# Recognizing a Mixed Basic and Nonpolar Surface on a Pseudomonas DUF4276 Protein

Arginine and lysine pose a double problem for a binder: their charged tips are costly to take out of water, while their long stems are largely nonpolar. On this DUF4276 family protein from Pseudomonas, they lay among histidines and hydrophobic residues, in a site built from helices, strands and loops. The binder was an antibody Fv, numbered here sequentially along each chain. All structures and outcomes below are model predictions, plausible but untested by experiment.

Target sequence: MTNFFIMGEDQLCCELALAIVRQIRPGANIGGQICAGGFGPFKAKIAALNQVAARMPVFMLADGDQDNCVVNQRNSWMPAKAHKHLILRLAVREAESWILADHEGFGKFAELSTAALPGLPDDIRDPKEALIGFIGKSKRRVLREEMLPAKHARAKIGLGYNLHLTDFVQQQWDAKRASERSPSLARSLRSLERI

Starting antibody: VH: EVQLLESGGGLVQPGGSLRLSCAASGFTFNIGIMSWVRQAPGKGLEWVSAIDLTQEDTYYADSVKGRFTISRDNSKNTLYLQMNSLRAEDTAVYYCAKESTQTLGFAFWGQGTLVTVSS VL: DIVMTQSPDSLAVSLGERATINCKSSQSLLNGDVGIIFLAWYQQKPGQPPKLLIYWGSKRASGVPDRFSGSGSGTDFTLTISSLQAEDVAVYYCQQGLNFPYTFGQGTKVEIK

Backbone model:
């Protein structure tokens, strides 16, 4: 039975990575899980987690840089002698693009028509802003009240944003469905399947 | 079921050479650390050498550096220890051991093979 | 290199009594990046290979009875057998797996008093 170690840049990346590993490698255990608490702390741990990858598989997930190709960004971060079992992936622009790619799951969660959801979520310039826009049209009042920022607030998200999204990721989000609309997620799933 | 079986031990004179083998079954050589660990008669455990199965990086105790070489053959699922320039203090039971990905400890051990270096 | 020091070298304990073995490392065995303590305990009976008892300082390996427990962090570690049984007569080793070269303690022989 294989243990995976998981590291996410933030809470949502951690929960998404956990869900992906559980769905793609259902016989695997999770040996540990850490949220780095930001881009800098996440990047700083890559070399150490590469050393761990000699002994057990490691899945690291972060948001991509808004101004750079995620493939080039990932390649620049990878150690020169990267272990085969170090799987470092970047969601194109933000992890919300992968969330929105599961039309069936997100449509049920937000009580929205799947026809309203984006066909190519990897192309969205600001996936978090897009997701907030869709929640604004949700029939579910609790989502609108808790996930949206207060009117005129500086915050881009409501206080319940992460709670509701992590519940969705844990309970309803399907990585294989999402991968049908997200090439970046599809590449990540293939990497996990190979090892 | 993971199994490790050592062979190749025996009596050898100082300065001689011997090649130990560890036949593995129940897993593939795709991840983890495999090691040779030895135990002199009446003494404790001493780690000797390791190989990283993913990148084939090798590591040695100072007592054996330059004399021993760890290697593997994936087609035969076998780990080797080539021992050259043997000394009396190399006399020991040699164990093959593998880490599990669950514990990162040596969860799997062979039964050992005795190497005696004596005039 | 990380030096592992066990105490005592031998220990005689009456059946049903507690046996306590200490292990000190010359540096911390915690990898802070993953939160894992790379300290393992092994049991070895005469004529047999070692058997993994405890990993990550405190977790029991599969099939190990509840009377075995590991504790400690940093550099100071303890293996406890809460109620010694006849089959527990063996030599016990601590081992660090944080850095090469991996190293073992010198061993502690446990006997029935």
């Amino acid at each position: 039975m294989t243990n995976f170690f998981i590291m996410g840049e933030d809470q949502l990346c951690c929960e998404l990575a956990l869900a992906i590993v559980r769905q793609i490698r259902p016989g695997a255990n999770i040996g540990g899980q850490i949220c780095a608490g930001g881009f800098g702390p996440f990047k700083a741990k890559i070399a150490a987690l590469n050393q761990v990858a000699a002994r057990m598989p490691v899945f690291m997930l972060a948001d991509g840089d808004q101004d750079n190709c995620v493939v080039n960004q990932r390649n620049s971060w990878m150690p020169a002698k990267a272990h085969k079992h170090l799987i470092l992936r970047l969601a194109v622009r933000e992890a919300e693009s992968w969330i929105l790619a599961d039309h069936e799951g997100f449509g049920k969660f937000a009580e929205l028509s799947t026809a309203a959801l984006p066909g190519l979520p990897d192309d969205i310039r600001d996936p978090k802003e897009a997701l907030i826009g869709f929640i604004g049209k949700s029939k579910r009042r609790v989502l609108r009240e808790e996930m949206l920022p207060a009117k005129h607030a500086r915050a881009k998200i409501g206080l319940g944003y992460n709670l509701h999204l992590t519940d969705f990721v844990q309970q309803q989000w399907d990585a294989k469905r999402a991968s049908e609309r997200s090439p970046s997620l599809a590449r990540s799933l293939r990497s996990l399947e190979r090892i | 079921e993971v199994q490790l079986l050592e062979s190749g031990g025996g009596l050898v004179q100082p300065g001689g050479s011997l090649r130990l083998s560890c036949a593995a079954s129940g897993f593939t050589f795709n991840i983890g650390i495999m090691s040779w660990v030895r135990q002199a008669p009446g003494k404790g455990l001493e780690w000797v050498s390791a190989i990283d199965l993913t990148q084939e990086d090798t590591y040695y105790a100072d007592s054996v550096k330059g004399r021993f070489t760890i290697s593997r053959d994936n087609s035969k699922n076998t780990l080797y220890l080539q021992m050259n320039s043997l000394r009396a203090e190399d006399t020991a039971v040699y164990y093959c051991a593998k880490e599990s990905t669950q514990t990162l400890g040596f969860a799997f051990w062979g039964q050992g093979t005795l190497v005696t270096v004596s005039s | 290199d990380i030096v592992m020091t066990q105490s005592p070298d031998s220990l005689a304990v009456s059946l049903g009594e507690r046996a306590t073995i200490n292990c000190k490392s010359s540096q911390s065995l915690l990898n802070g990046d993953v939160g894992i303590i790379f300290l393992a305990w092994y049991q070895q009976k005469p004529g047999q290979p070692p058997k993994l008892l405890i990993y990550w300082g405190s977790k029991r390996a599969s099939g190990v009875p509840d009377r075995f427990s590991g504790s400690g962090s940093g550099t100071d570690f303890t293996l406890t057998i809460s109620s010694l049984q006849a089959e527990d007569v063996a030599v016990y080793y601590c081992q660090q797996g944080l850095n090469f070269p991996y190293t073992f303690g010198q061993g502690t022989k446990v006997e029935i008093k």

In the starting design, which served as the first lead, target Arg55 formed a salt bridge with heavy-chain Glu99 and hydrogen bonds with light-chain Tyr102 and the backbones of heavy-chain Leu104 and light-chain Gly97. CDR-H2 met the target loop around His83, and light-chain Asp33 paired with target Lys45.

## The histidine loop and the heavy-chain contacts

Round 1 combined heavy-chain Thr54→Val and Leu104→Phe, and predicted binding was essentially unchanged. Valine, similar in shape to threonine but lacking its hydroxyl, exchanged a hydrogen bond to target His83 for packing against His83, Lys84 and His85. Heavy-chain Asp52 gained a hydrogen bond to His83. Phe104 touched target Val52, Arg55 and Met56, but the backbone hydrogen bond from this position to Arg55 disappeared, as did one between heavy-chain Gly32 and target Ala54. Gains and losses may have cancelled, and the starting design remained the current lead.

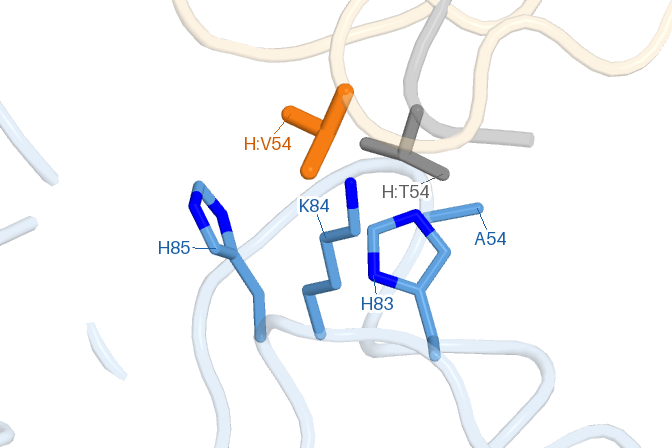
Heavy-chain Thr54→Val beside target Ala54, His83, Lys84 and His85, with the old side chain gray, the new one orange and target residues blue. Each close-up shows one of several predicted models, with close polar atoms joined by dashes; the text goes by what most predictions agree on, which may be fewer bonds.

In round 2, heavy-chain Ile31→Ser with light-chain Ile36→Val was predicted to be severely damaging. Ile31 had rested against target Arg55, Met56, Pro57 and His85, whereas Ile36 only grazed Met56. The variant could not be placed reliably on the target and was dropped. A small, polar serine would cover that patch poorly, making it the likelier cause, though the mutations were not separated.

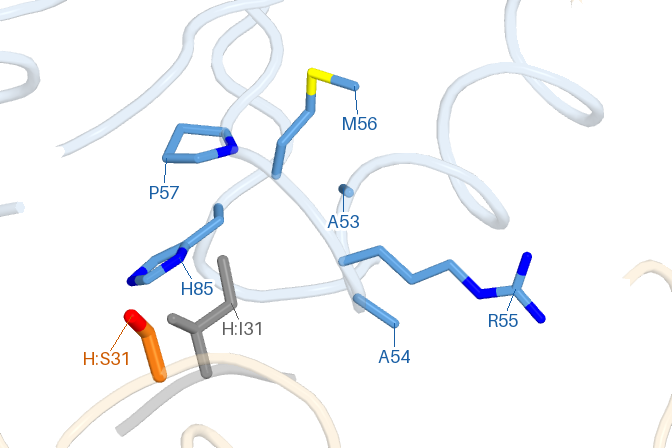
Heavy-chain Ile31→Ser near target Arg55, Met56, Pro57 and His85.

Heavy-chain Gln55→Gly and Leu104→Phe, in round 3, were computed to be strongly unfavorable. Gln55 had packed against target Lys81 and His83, hydrogen-bonding to the backbone of the former and to the latter. No dependable binding geometry emerged, so the lead stood. Because Phe104 had been tolerated in round 1, albeit with another partner, suspicion fell on glycine, which removes the side chain and loosens the loop.

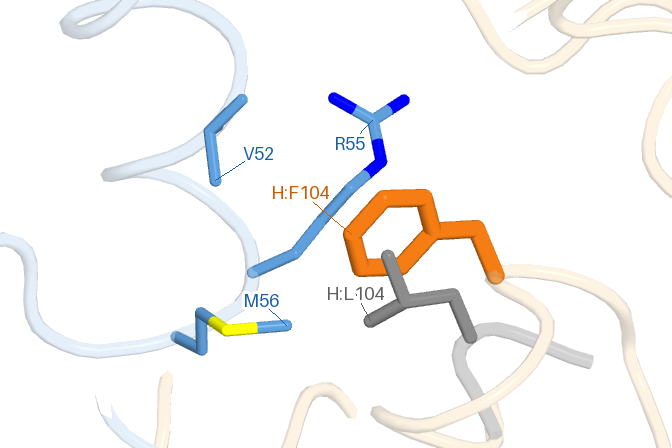
Heavy-chain Leu104→Phe with target Val52, Arg55 and Met56.

Round 4 paired heavy-chain Thr54→Val with light-chain Gly32→Lys, and predicted binding was improved. Val54 again lay against target His83, Lys84 and His85, and heavy-chain Asp52 again hydrogen-bonded to His83, while heavy-chain Ile31 lost touch with Arg55 and Met56. Light-chain Gly32 had brushed target Lys45, but the lysine replacing it made no persistent contact. Valine plausibly suited the histidine rings and lysine stem, yet it had brought no net gain in round 1, so neither mutation could be credited alone. Both were carried forward in what became the current lead.

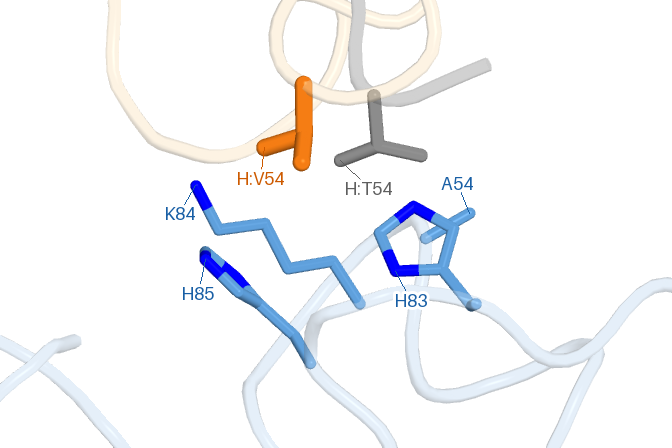
Heavy-chain Thr54→Val facing target Ala54, His83, Lys84 and His85.

Round 5 tried heavy-chain Val54→Leu and Gln55→Asn, which were predicted to impair binding greatly. Both original residues had packed on target His83, with Val54 also reaching Lys84 and His85. The model found no convincing complex, and the pair was discarded. Leucine is longer and branches differently from threonine or valine, while asparagine is shorter than glutamine, so either could have spoiled the fit to this loop.

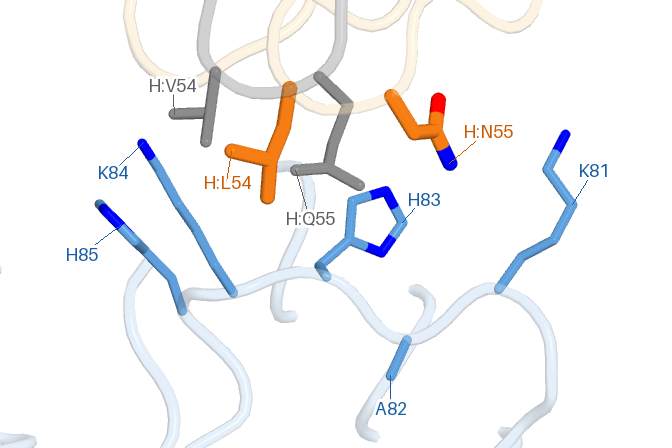
Heavy-chain Val54→Leu and Gln55→Asn alongside the target loop from Lys81 to His85.

## The surroundings of target Arg55

With heavy-chain Gly32→Lys and Leu104→Lys in round 6, predicted binding was sharply reduced. In the current lead, this glycine lay at the edge of target Ala54 and Arg55, and Leu104 packed against Arg55 and Met56. The variant had no well-defined orientation and was set aside. Placing positive charges beside an arginine probably caused repulsion, and a long side chain at position 32 may also have lacked room.

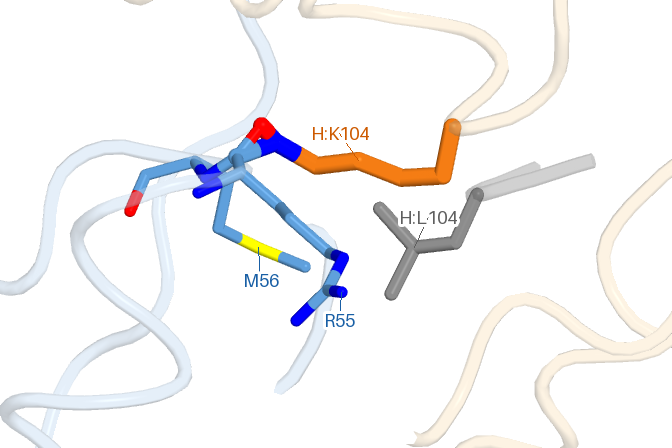
Heavy-chain Leu104→Lys next to target Arg55 and Met56.

The round 7 mutations, heavy-chain Glu99→Phe and Leu104→Ile, were computed to be highly unfavorable. Glu99 had supplied the salt bridge to target Arg55, with Leu104 packing alongside. No trustworthy complex was obtained, and the lead was kept. Replacing the countercharge with a bulky ring seemed the greater disturbance, although isoleucine's branching near the backbone could also have mattered.

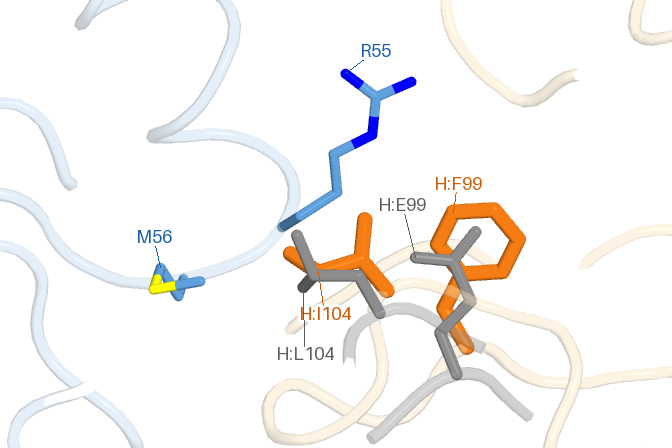
Heavy-chain Leu104→Ile and Glu99→Phe around target Arg55 and Met56.

## The flanking contacts at target Lys45, Asn3 and His83

Round 8 introduced heavy-chain Gln102→Ile and light-chain Asp33→Leu, a combination predicted to impair binding. Ile102 kept the contact with target Asn3 and added Met1. Leu33 packed on target Lys45, Ala48 and Leu49 but could not form the aspartate's salt bridge to Lys45. Heavy-chain Thr101 also lost its hydrogen bond to the target Asn3 backbone, and both it and heavy-chain Leu104 lost contact with Met56. The added nonpolar contact apparently did not repay these losses, and neither mutation was retained.

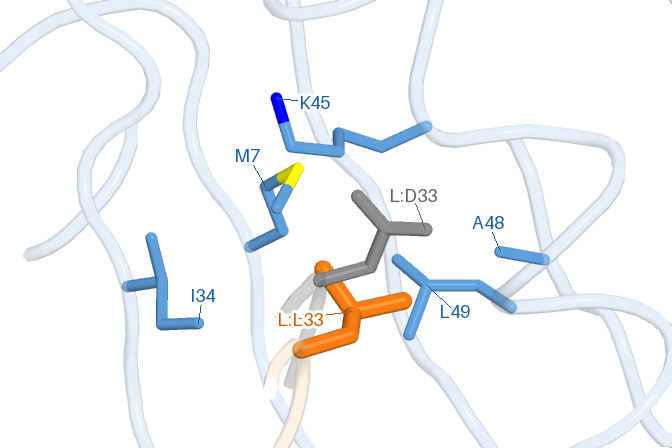
Light-chain Asp33→Leu among target Met7, Ile34, Lys45, Ala48 and Leu49.

In round 9, heavy-chain Ile33→Val and Asp52→Lys were predicted to be very damaging. Ile33 had leaned on target Arg55, and Asp52 had hydrogen-bonded to His83. The variant's position on the target was left unresolved, so the lead stayed. Charge reversal near this basic surface offered a likely explanation, with the shorter valine perhaps covering the arginine less well.

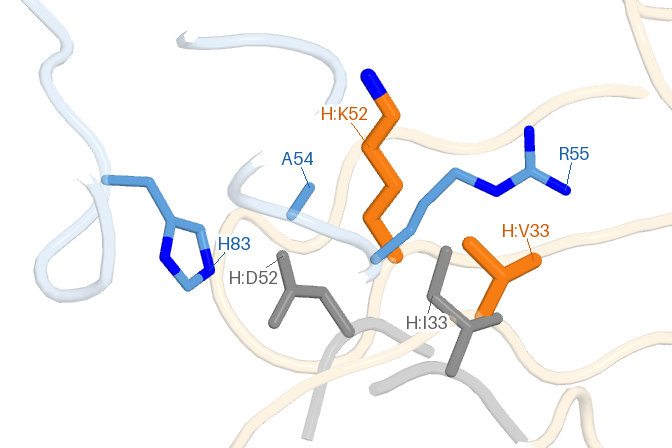
Heavy-chain Asp52→Lys and Ile33→Val near target Ala54, Arg55 and His83.

Heavy-chain Asp52→Tyr and light-chain Phe38→Ser followed in round 10, and predicted binding was reduced. Tyr52 gave up the hydrogen bond to target His83 and packed on Ala54 and Arg55, while Ser38 lost the phenylalanine's contact with Arg55. Heavy-chain Ile31 gained packing on target Ala54, Arg55 and Met56, but heavy-chain Val54 withdrew from His83 and Lys84, and Thr101 lost its hydrogen bond to Asn3. The interface seemed to have shifted at the expense of the histidine loop, and the variant was not pursued.

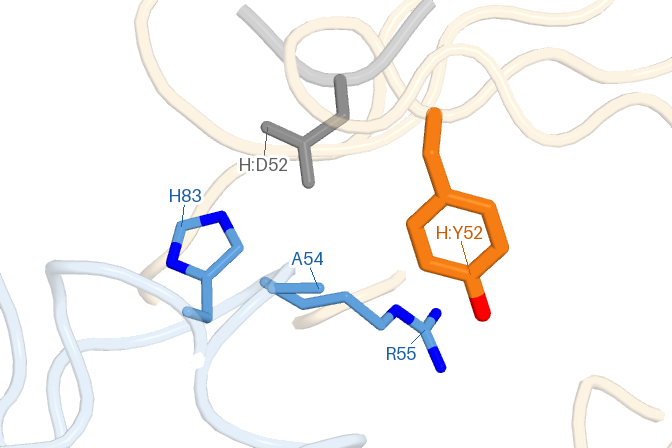
Heavy-chain Asp52→Tyr with target Ala54, Arg55 and His83.

## Target Met56 and the helical face

For round 11, heavy-chain Ile31→Thr with Leu104→Asp was computed to be markedly unfavorable. Ile31 had covered target Pro57 and His85, and Leu104 had covered Arg55 and Met56. No credible arrangement was found, leaving the lead in place. An aspartate might seem a natural partner for arginine, but this position had bonded through its backbone and used its side chain for packing. Both mutations probably put polar groups where nonpolar surface fitted better.

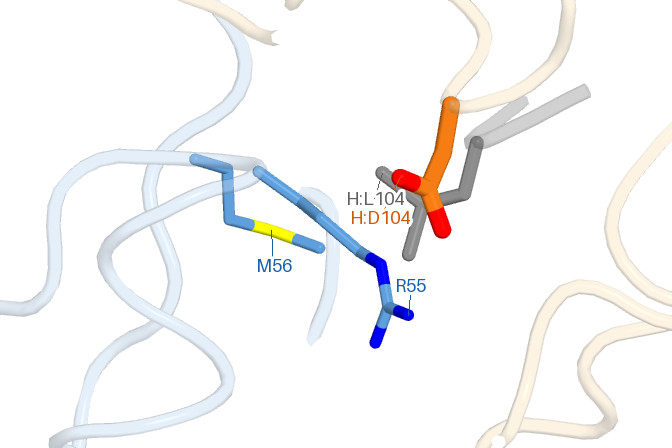
Heavy-chain Leu104→Asp beside target Arg55 and Met56.

Round 12 tested heavy-chain Gln102→Thr and light-chain Asp33→Met, and the pair was predicted to weaken binding. The shorter Thr102 scarcely reached target Asn3. Met33 lay against target Lys45 and Ala48 without a salt bridge, and light-chain Val34 gained contact with Ala48. As in round 8, extra packing seemed a poor substitute for the ion pair, but both rounds also replaced Gln102, so the cause remained uncertain. The lead was retained.

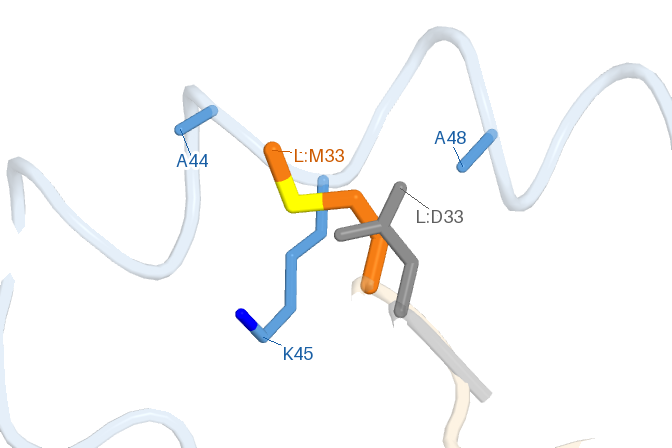
Light-chain Asp33→Met near target Ala44, Lys45 and Ala48.

## The light-chain side of the arginine site

Under heavy-chain Glu99→Gln and light-chain Phe38→Ala, in round 13, predicted binding was greatly reduced. Both original residues had engaged target Arg55, by salt bridge and packing respectively. The variant could not be positioned with confidence and was rejected. Glutamine preserves glutamate's shape but not its charge. Since shrinking Phe38 in round 10 had still allowed a defined complex, the lost charge was the stronger suspect.

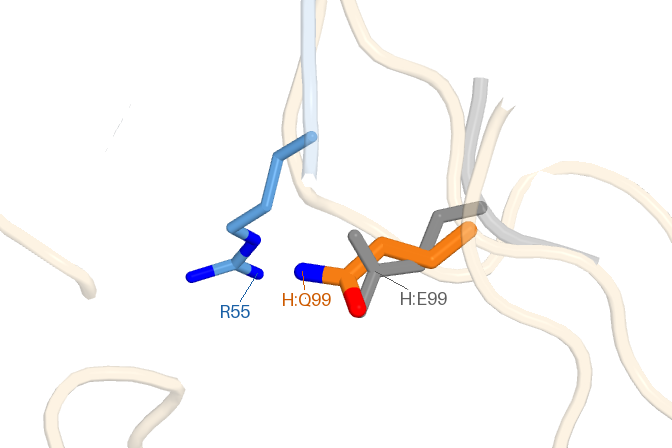
Heavy-chain Glu99→Gln at target Arg55, with the variant superimposed on the earlier design's pose.

In round 14, light-chain Gly97→Glu and Tyr102→Glu were predicted to be seriously damaging. The Gly97 backbone and Tyr102 had each hydrogen-bonded to target Arg55. The model settled on no clear binding mode, and the lead was unaffected. With heavy-chain Glu99 already present, further carboxylates may have repelled one another, besides crowding the glycine's position and removing an aromatic ring.

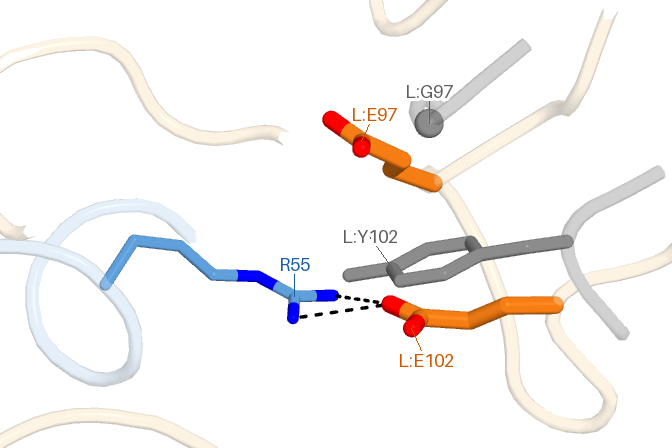
Light-chain Gly97→Glu and Tyr102→Glu around target Arg55.

Light-chain Leu30→Phe and Tyr102→Trp, in round 15, were predicted to be advantageous. Position 30 made no lasting target contact before or after. Trp102 replaced the tyrosine's hydrogen bond to target Arg55 with packing, and its broad, electron-rich ring may have favored a cation–π interaction. An indirect effect of Phe30 on CDR-L1 could not be excluded. Both mutations entered the current lead.

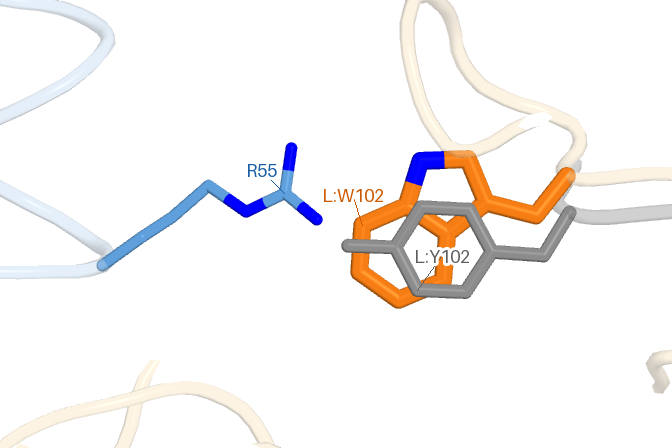
Light-chain Tyr102→Trp against target Arg55.

## What the site asks of a binder

The best design overall came from round 15 and carried heavy-chain Thr54→Val with light-chain Leu30→Phe, Gly32→Lys and Tyr102→Trp. Its predicted binding was much improved over the start, although the modelled interface was only moderately certain.

Final antibody: VH: EVQLLESGGGLVQPGGSLRLSCAASGFTFNIGIMSWVRQAPGKGLEWVSAIDLVQEDTYYADSVKGRFTISRDNSKNTLYLQMNSLRAEDTAVYYCAKESTQTLGFAFWGQGTLVTVSS VL: DIVMTQSPDSLAVSLGERATINCKSSQSLFNKDVGIIFLAWYQQKPGQPPKLLIYWGSKRASGVPDRFSGSGSGTDFTLTISSLQAEDVAVYYCQQGLNFPWTFGQGTKVEIK

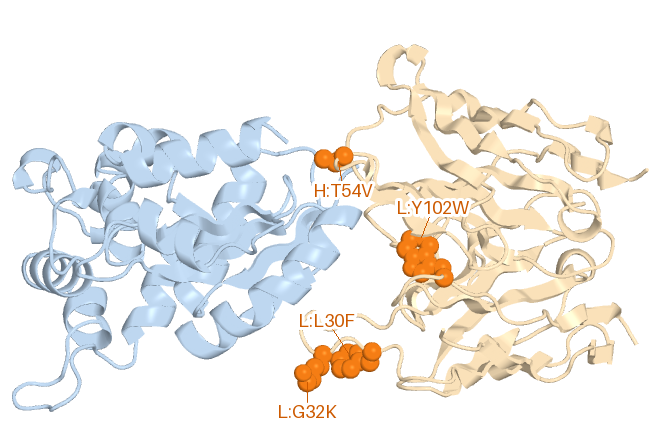
The whole final complex, with the target pale blue, the antibody pale orange and side chains that differ from the start shown as orange spheres.

Because mutations came in pairs, preferences at single positions remain inferences. The predictions favor enclosing target Arg55 with an acidic residue at heavy-chain 99, hydrophobic side chains at heavy-chain 33 and 104, aromatic rings at light-chain 38 and 102, and glycine at light-chain 97. Along the target's histidine loop, they favor heavy-chain Asp52 and Gln55 for hydrogen bonding, a compact residue such as valine at 54, and nonpolar Ile31 against target Pro57 and His85. On the flanks, they favor keeping light-chain Asp33 opposite target Lys45 and heavy-chain Gln102 against target Asn3.

They disfavor trading salt bridges for nonpolar contact, shrinking the side chains that cover the site, and crowding target Arg55 with additional charges of either sign.